A binder for this site on the DUF1488 domain-containing protein from Oxalobacteraceae had to satisfy two kinds of chemistry at once. The surface, built from helices and neighboring loops, mixed leucine, valine and phenylalanine side chains with charged groups and exposed backbone. Covering nonpolar atoms generally pays, but covering polar ones costs energy unless the binder replaces the water they lose.

The target sequence was: MNQQISPTLTDSGVLFTVTVDSLRHQCLIQKDALMQLTGSQPGNADLDEMTVFRSFEGKISGVARRLVAAGVQGGPLVLTRNTFAAPPVAS

The starting binder was a nanobody: QVQLVESGGGSAQPGGSLRLSCAVSGSTFDVDIVGWFRQAPGKQRELVARIYTALNKTNYADSVKGRFTISRDNGWNTVYLQSNSLKPEDSAVYYCNVRQLGEFVPRIYDYWGQGTQVTVSS

Folding the sequences together gives this model.
Amino acid sequence: MNQQISPTLTDSGVLFTVTVDSLRHQCLIQKDALMQLTGSQPGNADLDEMTVFRSFEGKISGVARRLVAAGVQGGPLVLTRNTFAAPPVAS
Amino acid sequence: QVQLVESGGGSAQPGGSLRLSCAVSGSTFDVDIVGWFRQAPGKQRELVARIYTALNKTNYADSVKGRFTISRDNGWNTVYLQSNSLKPEDSAVYYCNVRQLGEFVPRIYDYWGQGTQVTVSS
Repeated sequence: MNQQISPTLTDSGVLFTVTVDSLRHQCLIQKDALMQLTGSQPGNADLDEMTVFRSFEGKISGVARRLVAAGVQGGPLVLTRNTFAAPPVAS
Repeated sequence: QVQLVESGGGSAQPGGSLRLSCAVSGSTFDVDIVGWFRQAPGKQRELVARIYTALNKTNYADSVKGRFTISRDNGWNTVYLQSNSLKPEDSAVYYCNVRQLGEFVPRIYDYWGQGTQVTVSS
């Protein structure tokens, strides 16, 4: 039976899966990448990693699928702060 | 190009209320976070309230919990901040913010309004 994986919070970030060409790929988005998405600073008490993940889930999964389709491998495929560009400097 | 226009600022007495509005216009993509920040003279800009739009989940700074309520009109791209029980320390310029992860290029976009002044007399 295929594994039924819901996104899971870990000490390193959120584990999740994407499907590309009928193959499941395990992915991890690191905590600092999630902080990048919200603009949170280290030490902010309001960061809930799972809530952030769920708020961006479709877009995060899309990025992961495109990396897999481009041949990027991993066990798991890791999305880091560098995967997501920093926002432009506000003026 | 996204533009944000704040309104509803002004003067209030302690214990009073103001309702701030932020109109979001222009070429917009699916926005991920909308919120309000504020900056008092000589201080860094701080989060007041935000909505994570996909889950409609709100988050508030401790200093405003129970007094301020963020909301939005899904049909008109307007974000509100209902600010009750105002205190002199709430005096600041209030900024609307929209934050978005791009769909095709994984770039984070931040858009800011010009700000609206809130002044609570002592």

Every structure and outcome described here was computed, and nothing was measured. Residues are numbered sequentially along each chain, not by an antibody scheme.

In the starting model, the nanobody's CDR1 loop lay against target Phe56 and Lys59, CDR2 covered the area around target Thr38 and Ser55, and CDR3 reached from target Leu37 to Phe84 and Ala85. Each round was built on the best design so far and compared with it.

Round 1 introduced Leu101Arg/Glu103Lys into CDR3 and was predicted to destabilize the complex greatly. Leu101 had nestled among target Leu37, Phe56, Lys59 and Phe84, with its backbone hydrogen-bonded to Lys59, while the backbone of Glu103 had bonded to target Arg66. The variant could not be placed reliably. Putting a charge in a largely nonpolar pocket, and adding positive charge near lysine and arginine, were both plausible causes.

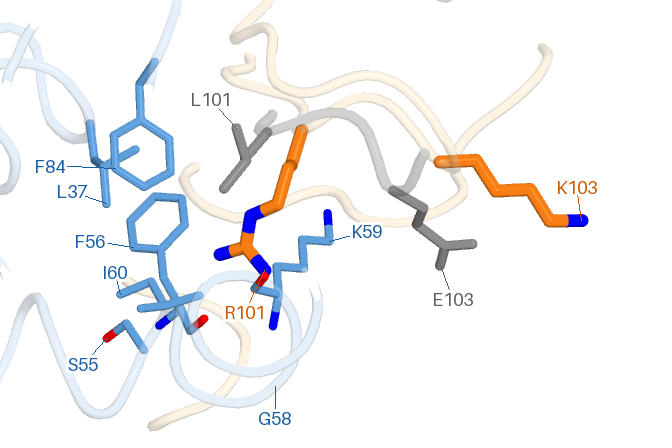
Leu101Arg/Glu103Lys is laid onto the earlier pose near target Leu37, Phe56, Lys59 and Phe84, with old side chains gray, new ones orange and target residues blue. In every panel, a dashed line is a polar contact in that particular model; a bond that most other predictions lack is treated as absent in the text.

Round 2 paired substitutions in CDR2 and CDR3, Leu55Asp/Ile108Met, and underperformed badly in silico. Binder position 55 exchanged packing against target Arg54 for a hydrogen bond to target Ser55. Position 108 stayed on target Leu37 but touched Phe56 in place of Gln36. Binder Asp62 also ended up near the like-charged target Asp46. Altered packing and repulsion may have outweighed the new bond, but neither substitution could be blamed alone.

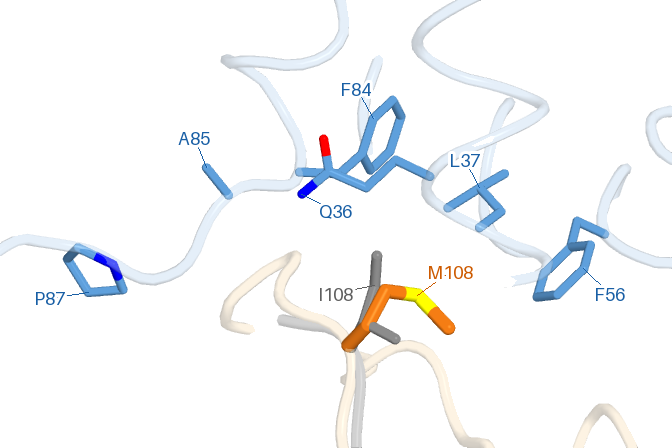
Ile108Met is shown with target Gln36, Leu37, Phe56 and Phe84.

In round 3, Ile33Phe in CDR1 was computed to be highly unfavorable. The isoleucine had rested on target Thr38 and Phe56, and with phenylalanine no dependable binding mode emerged. Since both residues are hydrophobic, the difficulty was probably one of shape.

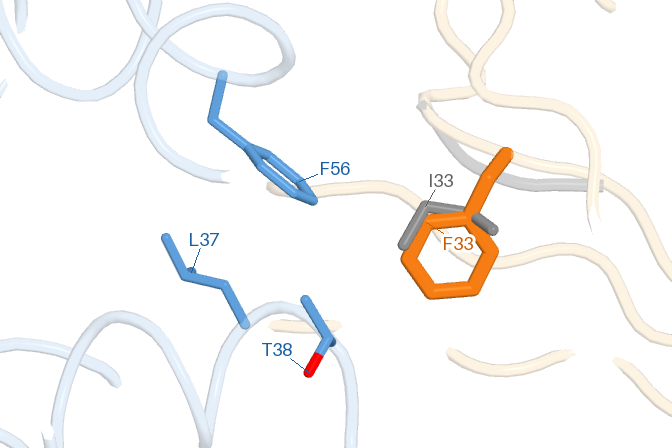
Ile33Phe appears beside target Leu37, Thr38 and Phe56.

Round 4 tried Val34Ile/Asp110Arg, which was predicted to stabilize the complex. Position 34 in CDR1 had no persistent contact with the target before or after. In CDR3, Asp110 had grazed target Pro87, and Arg110 only grazed target Ala90. Elsewhere, binder Asp30 gained a salt bridge to target Lys59. The substituted residues' own contacts did not explain the gain, which may have come from a shift in how the loops sat. Both substitutions were carried forward.

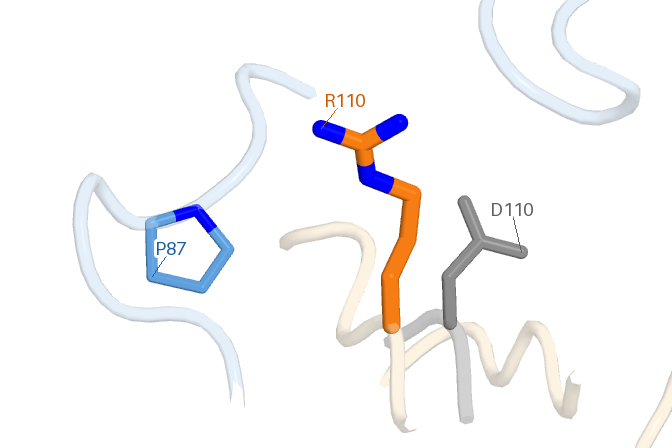
Asp110Arg is shown with target Pro87.

Round 5 made Tyr52Trp in CDR2 and underperformed by a wide margin in silico. Tyr52 had lain against target Thr38, Asp46, Leu47 and Ser55 and formed a hydrogen bond with Asp46. The tryptophan variant had no trustworthy pose. Its larger ring system, which lacks the hydroxyl, may have been unable to fit the same space.

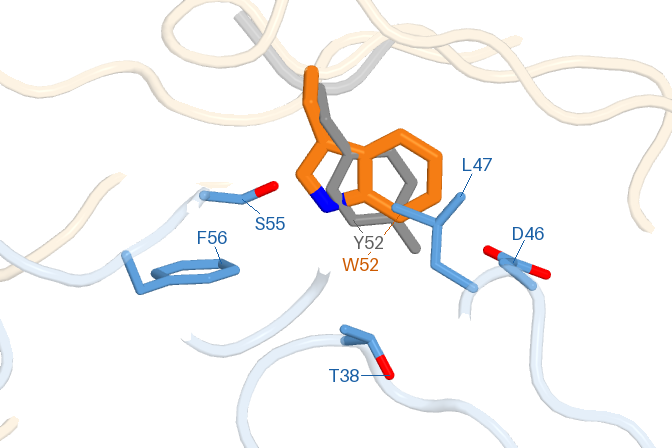
Tyr52Trp is overlaid on the earlier pose among target Thr38, Asp46, Leu47 and Ser55.

In round 6, Leu101Met was predicted to be strongly destabilizing. Leucine's seat among target Leu37, Phe56, Lys59 and Phe84 gave way to an uncertain placement of the whole binder. Methionine is uncharged and similar in size, so the pocket seemed to favor leucine's branched shape as well as its nonpolar character.

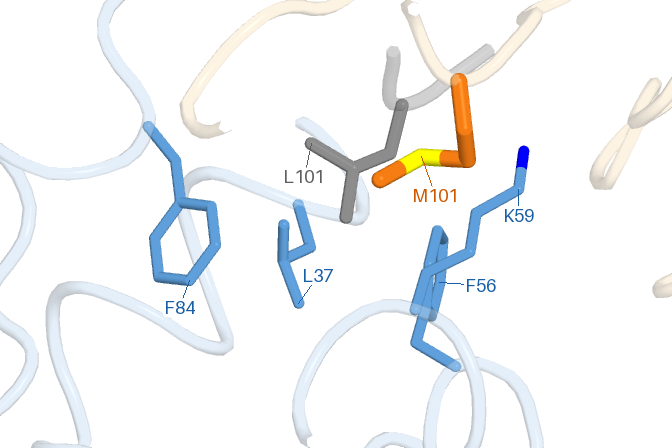
Leu101Met is superimposed on the earlier pose with target Leu37, Phe56, Lys59 and Phe84.

Round 7 tested Leu101Met/Phe104Asp, and the pair was computed to be very unfavorable. Besides altering the pocket residue, it removed a ring that had leaned on target Arg66, and no convincing complex resulted. Aspartate could in principle pair with arginine, but it brought no rescue here. Its own effect remained unknown, because Leu101Met alone had already lost the pose.

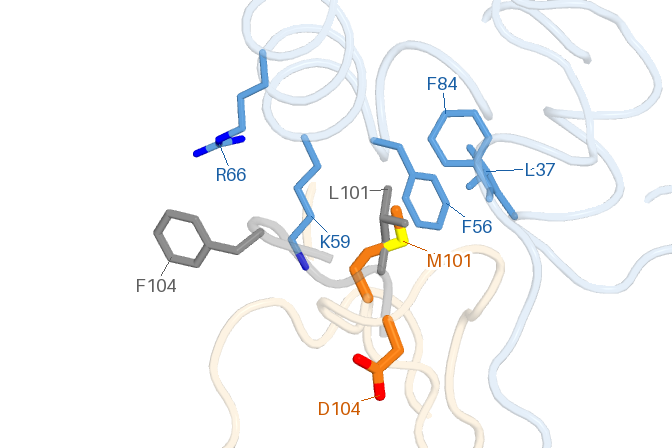
Leu101Met/Phe104Asp is laid onto the earlier pose near target Leu37, Phe56, Arg66 and Phe84.

Round 8 made Pro106Ala in CDR3 and outperformed the best design so far in silico. In that design the proline had touched only target Val63. Alanine kept this contact, reached target Phe84 and formed a backbone-to-backbone hydrogen bond with target Ala85. Proline had made the same contacts in the starting model, so they were recovered rather than new. Removing its ring may have let the loop settle more easily against the target. Pro106Ala was kept alongside Val34Ile/Asp110Arg.

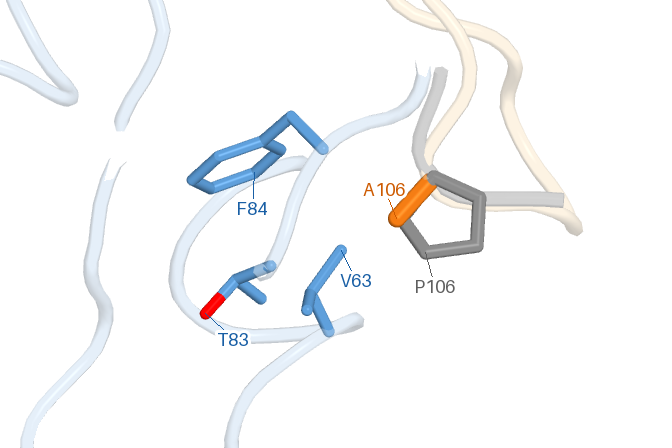
Pro106Ala appears with target Val63, Thr83 and Phe84.

In round 9, the neighboring substitution Arg107Val was predicted to destabilize the complex severely. Arg107 had lain against target Ala85, and the valine variant could not be positioned with confidence. That modest contact hardly explained so large an effect, although a beta-branched residue might have changed the loop's preferred shape.

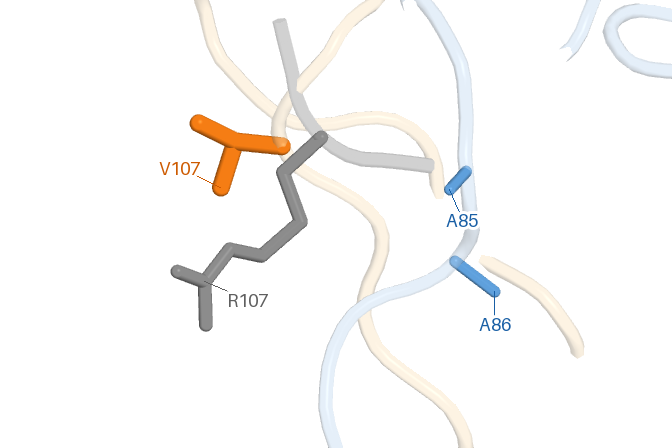
Arg107Val is shown beside target Ala85 and Ala86.

Round 10 combined Tyr52Phe/Ile108Leu and underperformed heavily in silico. Phe52 retained the packing against target Thr38, Leu47 and Ser55 but had no hydroxyl to bond with target Asp46. Ile108 had by now spanned target Gln36, Leu37, Phe84 and Pro87, with a backbone hydrogen bond to Ala85, whereas leucine reached only Gln36 and Leu37. Target Asp46 also lost its salt bridge with binder Arg50 and its contact with binder Asn59, pairing instead with binder Lys65 near the like-charged Asp62. Binder Arg99 gained a bond to the backbone of target Thr38 but stopped packing against Leu37. Either disturbed region could have contributed.

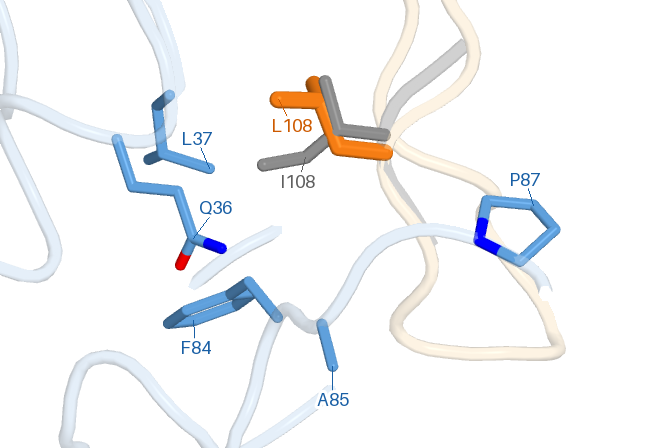
Ile108Leu is shown among target Gln36, Leu37, Phe84, Ala85 and Pro87.

Round 11, Leu101Phe/Phe104Leu, was computed to be strongly unfavorable. Leu101 had occupied its pocket by target Leu37, Phe56 and Phe84, while binder Phe104 now only brushed target Arg66. The swap left no reliable pose. A poor fit of the ring at position 101 would agree with the earlier rounds, though this pair did not isolate it.

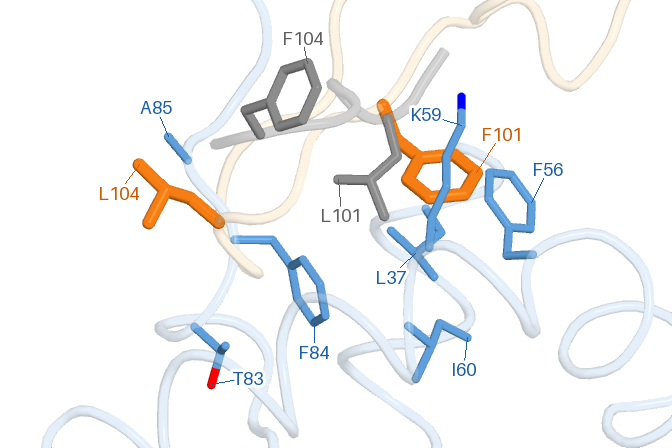
Leu101Phe/Phe104Leu is overlaid on the earlier pose with target Leu37, Phe56, Lys59 and Phe84.

In round 12, Ile108Leu/Tyr109Pro was predicted to destabilize the complex greatly. Tyr109 had made no lasting target contact, but it adjoined Ile108, whose backbone bonded to target Ala85. The variant's placement was unresolved. Proline restricts the backbone and could have distorted this stretch, on top of any packing lost with the isoleucine.

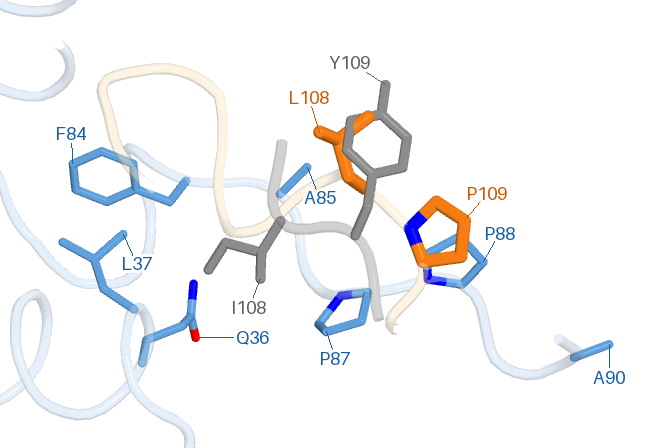
Ile108Leu/Tyr109Pro is laid onto the earlier pose near target Gln36, Leu37, Ala85 and Pro87.

Round 13 made Glu103Asp, which underperformed sharply in silico. Glu103 had bonded to target Arg66 through its backbone, and with aspartate no credible pose was found. The substitution preserved both the charge and the backbone atoms, so the contacts did not account for the result.

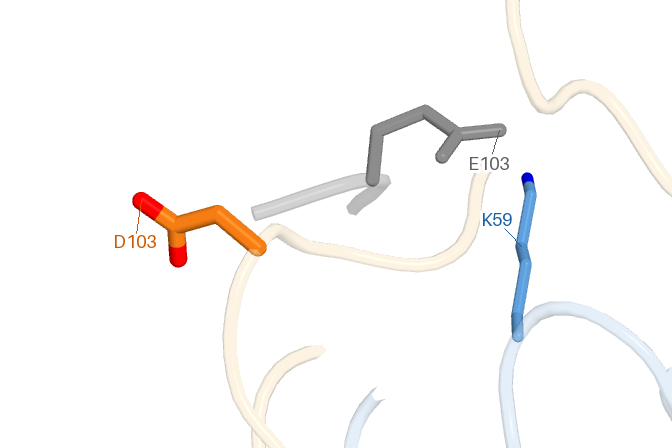
Glu103Asp is superimposed on the earlier pose beside target Lys59.

Round 14 tested Ile108Leu alone, and it was computed to be highly unfavorable. Leucine again held target Gln36 and Leu37 while losing Phe84, Pro87 and the backbone bond to Ala85. Merely moving a methyl branch apparently loosened CDR3 from the target's C-terminal loop. This substitution could therefore have sufficed for the losses in rounds 10 and 12.

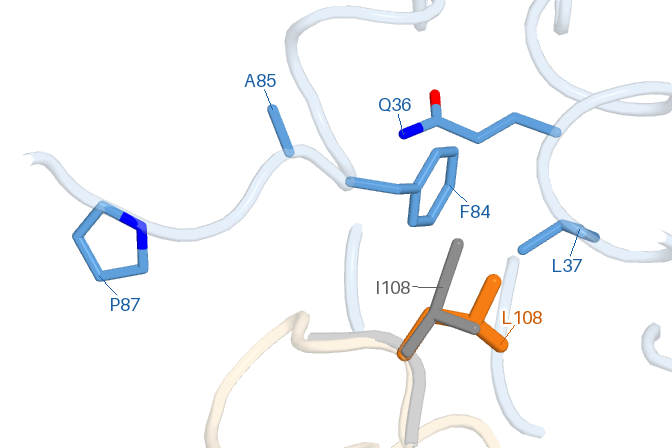
Ile108Leu appears with target Gln36, Leu37, Phe84, Ala85 and Pro87.

In round 15, Asp30Ser/Tyr52Phe was predicted to destabilize the complex. Ser30 in CDR1 preserved the backbone hydrogen bond to target Lys59, and Phe52 preserved the ring's packing. Target Asp46, however, lost its hydrogen bond to binder position 52, its salt bridge with binder Arg50 and its contact with binder Asn59. The breakup of this polar cluster was a likely cause, though it could not be assigned to one substitution.

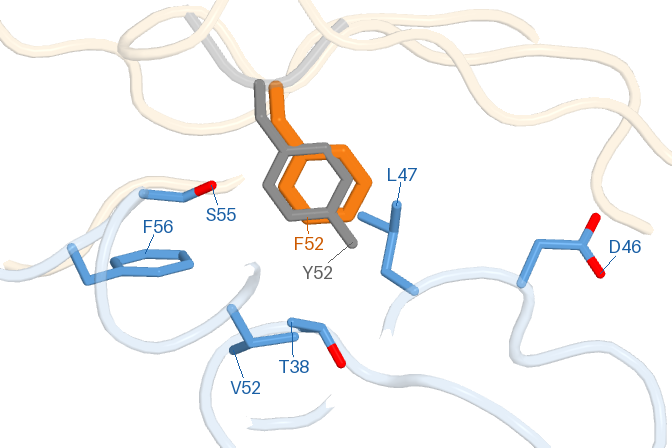
Tyr52Phe is shown among target Thr38, Asp46, Leu47 and Ser55.

Round 16 tried Tyr52Val and underperformed markedly in silico. Valine offered neither the ring that had covered target Thr38, Leu47 and Ser55 nor the hydroxyl that had reached Asp46, and the binder found no well-defined placement. Taken with the tryptophan result, this suggested a space suited to a single aromatic ring.

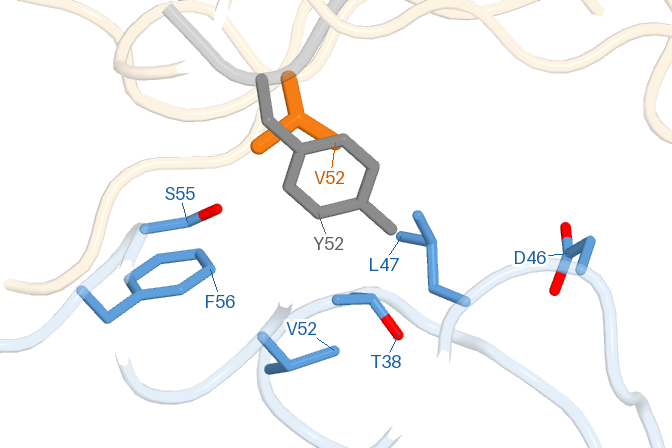
Tyr52Val appears beside target Thr38, Asp46, Leu47 and Ser55.

In round 17, Ile33Met was computed to be very unfavorable. Isoleucine's contacts with target Thr38 and Phe56 gave way to an indeterminate pose. A flexible chain had now fared as poorly as a rigid ring, which pointed to a preference for a compact, branched side chain.

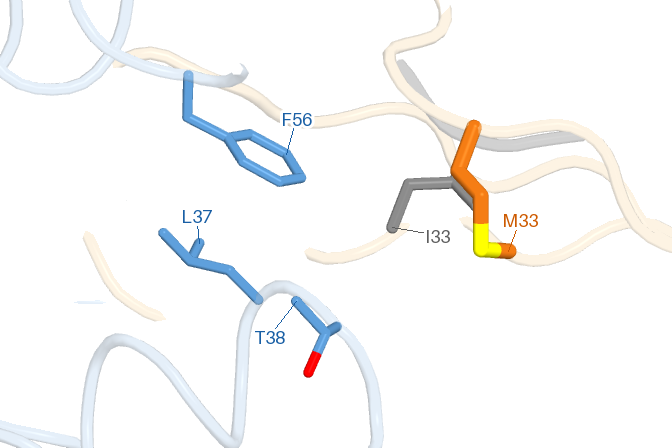
Ile33Met is overlaid on the earlier pose with target Leu37, Thr38 and Phe56.

Round 18 joined Arg107Val/Ile108Leu and was predicted to be strongly destabilizing. Val107 only skimmed target Ala85, Ala86 and Pro87, where arginine had packed against Ala85. Leu108 once more lacked the contacts with target Phe84 and Pro87 and the backbone bond to Ala85. Each substitution had fared poorly alone, and neither compensated for the other.

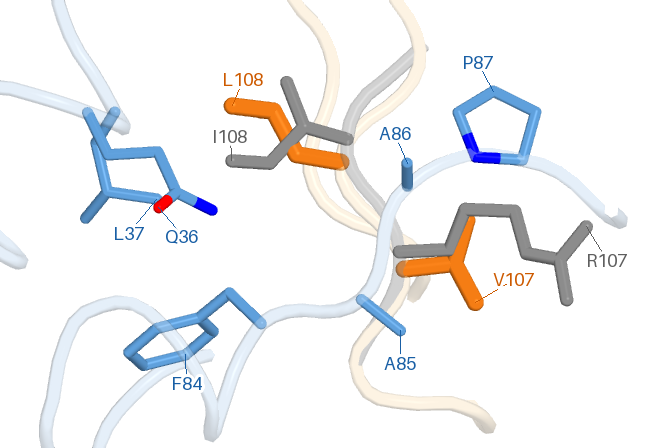
Arg107Val/Ile108Leu is shown with target Gln36, Leu37, Phe84, Ala85 and Pro87.

Round 19 made Asp30Ser alone, which underperformed by a large margin in silico. Serine kept the backbone bond to target Lys59 and added another hydrogen bond to it, but binder Arg50 lost its salt bridge with target Asp46. That loss, or the removal of a negative charge near the lysine, may have outweighed the new bond. The contacts did not explain why the penalty was milder with Tyr52Phe in round 15, so the value of the tyrosine hydroxyl remained uncertain.

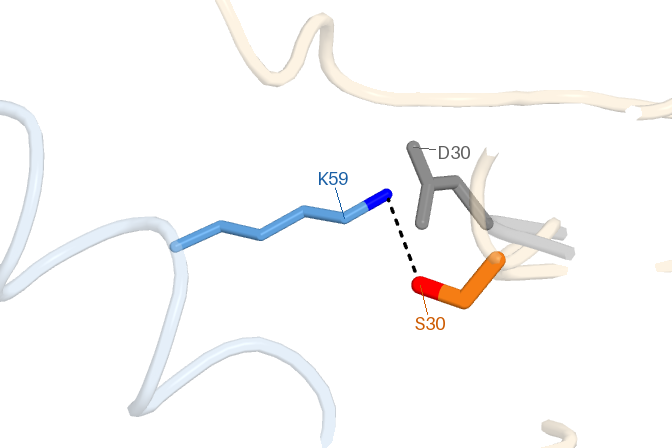
Asp30Ser is shown beside target Lys59.

The best design overall was the one from round 8, carrying Val34Ile/Pro106Ala/Asp110Arg. It outperformed the starting nanobody in silico, and its interface, in which binder Arg110 rested on target Pro87, was predicted with moderate confidence.

Its sequence was: QVQLVESGGGSAQPGGSLRLSCAVSGSTFDVDIIGWFRQAPGKQRELVARIYTALNKTNYADSVKGRFTISRDNGWNTVYLQSNSLKPEDSAVYYCNVRQLGEFVARIYRYWGQGTQVTVSS

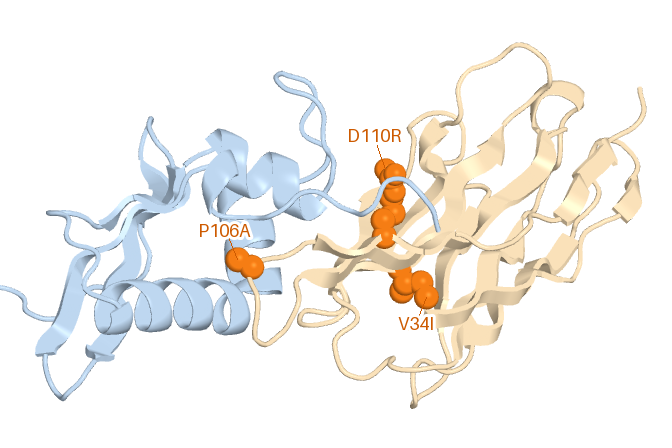
The whole final complex is shown with the target pale blue, the binder pale orange and the side chains that differ from the start as orange spheres.

For this target, the predictions favored closely fitted, branched aliphatic side chains at the center of the interface: binder Leu101 among target Leu37, Phe56, Lys59 and Phe84, binder Ile33 against target Thr38 and Phe56, and binder Ile108 bridging target Leu37 and the loop from Phe84 to Pro87. They also favored keeping tyrosine at binder position 52, beside Arg50, where both could engage target Asp46. The preferred model placed the acidic binder residues Asp30 and Asp32 by target Lys59 and bonded binder Arg99 to the backbone of target Gln36 and Leu37, although Asp32, Arg50 and Arg99 were never varied.

The computed gains came from alanine at binder position 106, against target Val63 and Phe84, and from the peripheral pair Ile34 and Arg110 taken together. The predictions argued against charging or reshaping the central nonpolar residues, resizing the ring at position 52, or giving up binder Asp30, Glu103 or Arg107. Even substitutions as conservative as isoleucine to leucine at 108 or glutamate to aspartate at 103 carried a large predicted cost.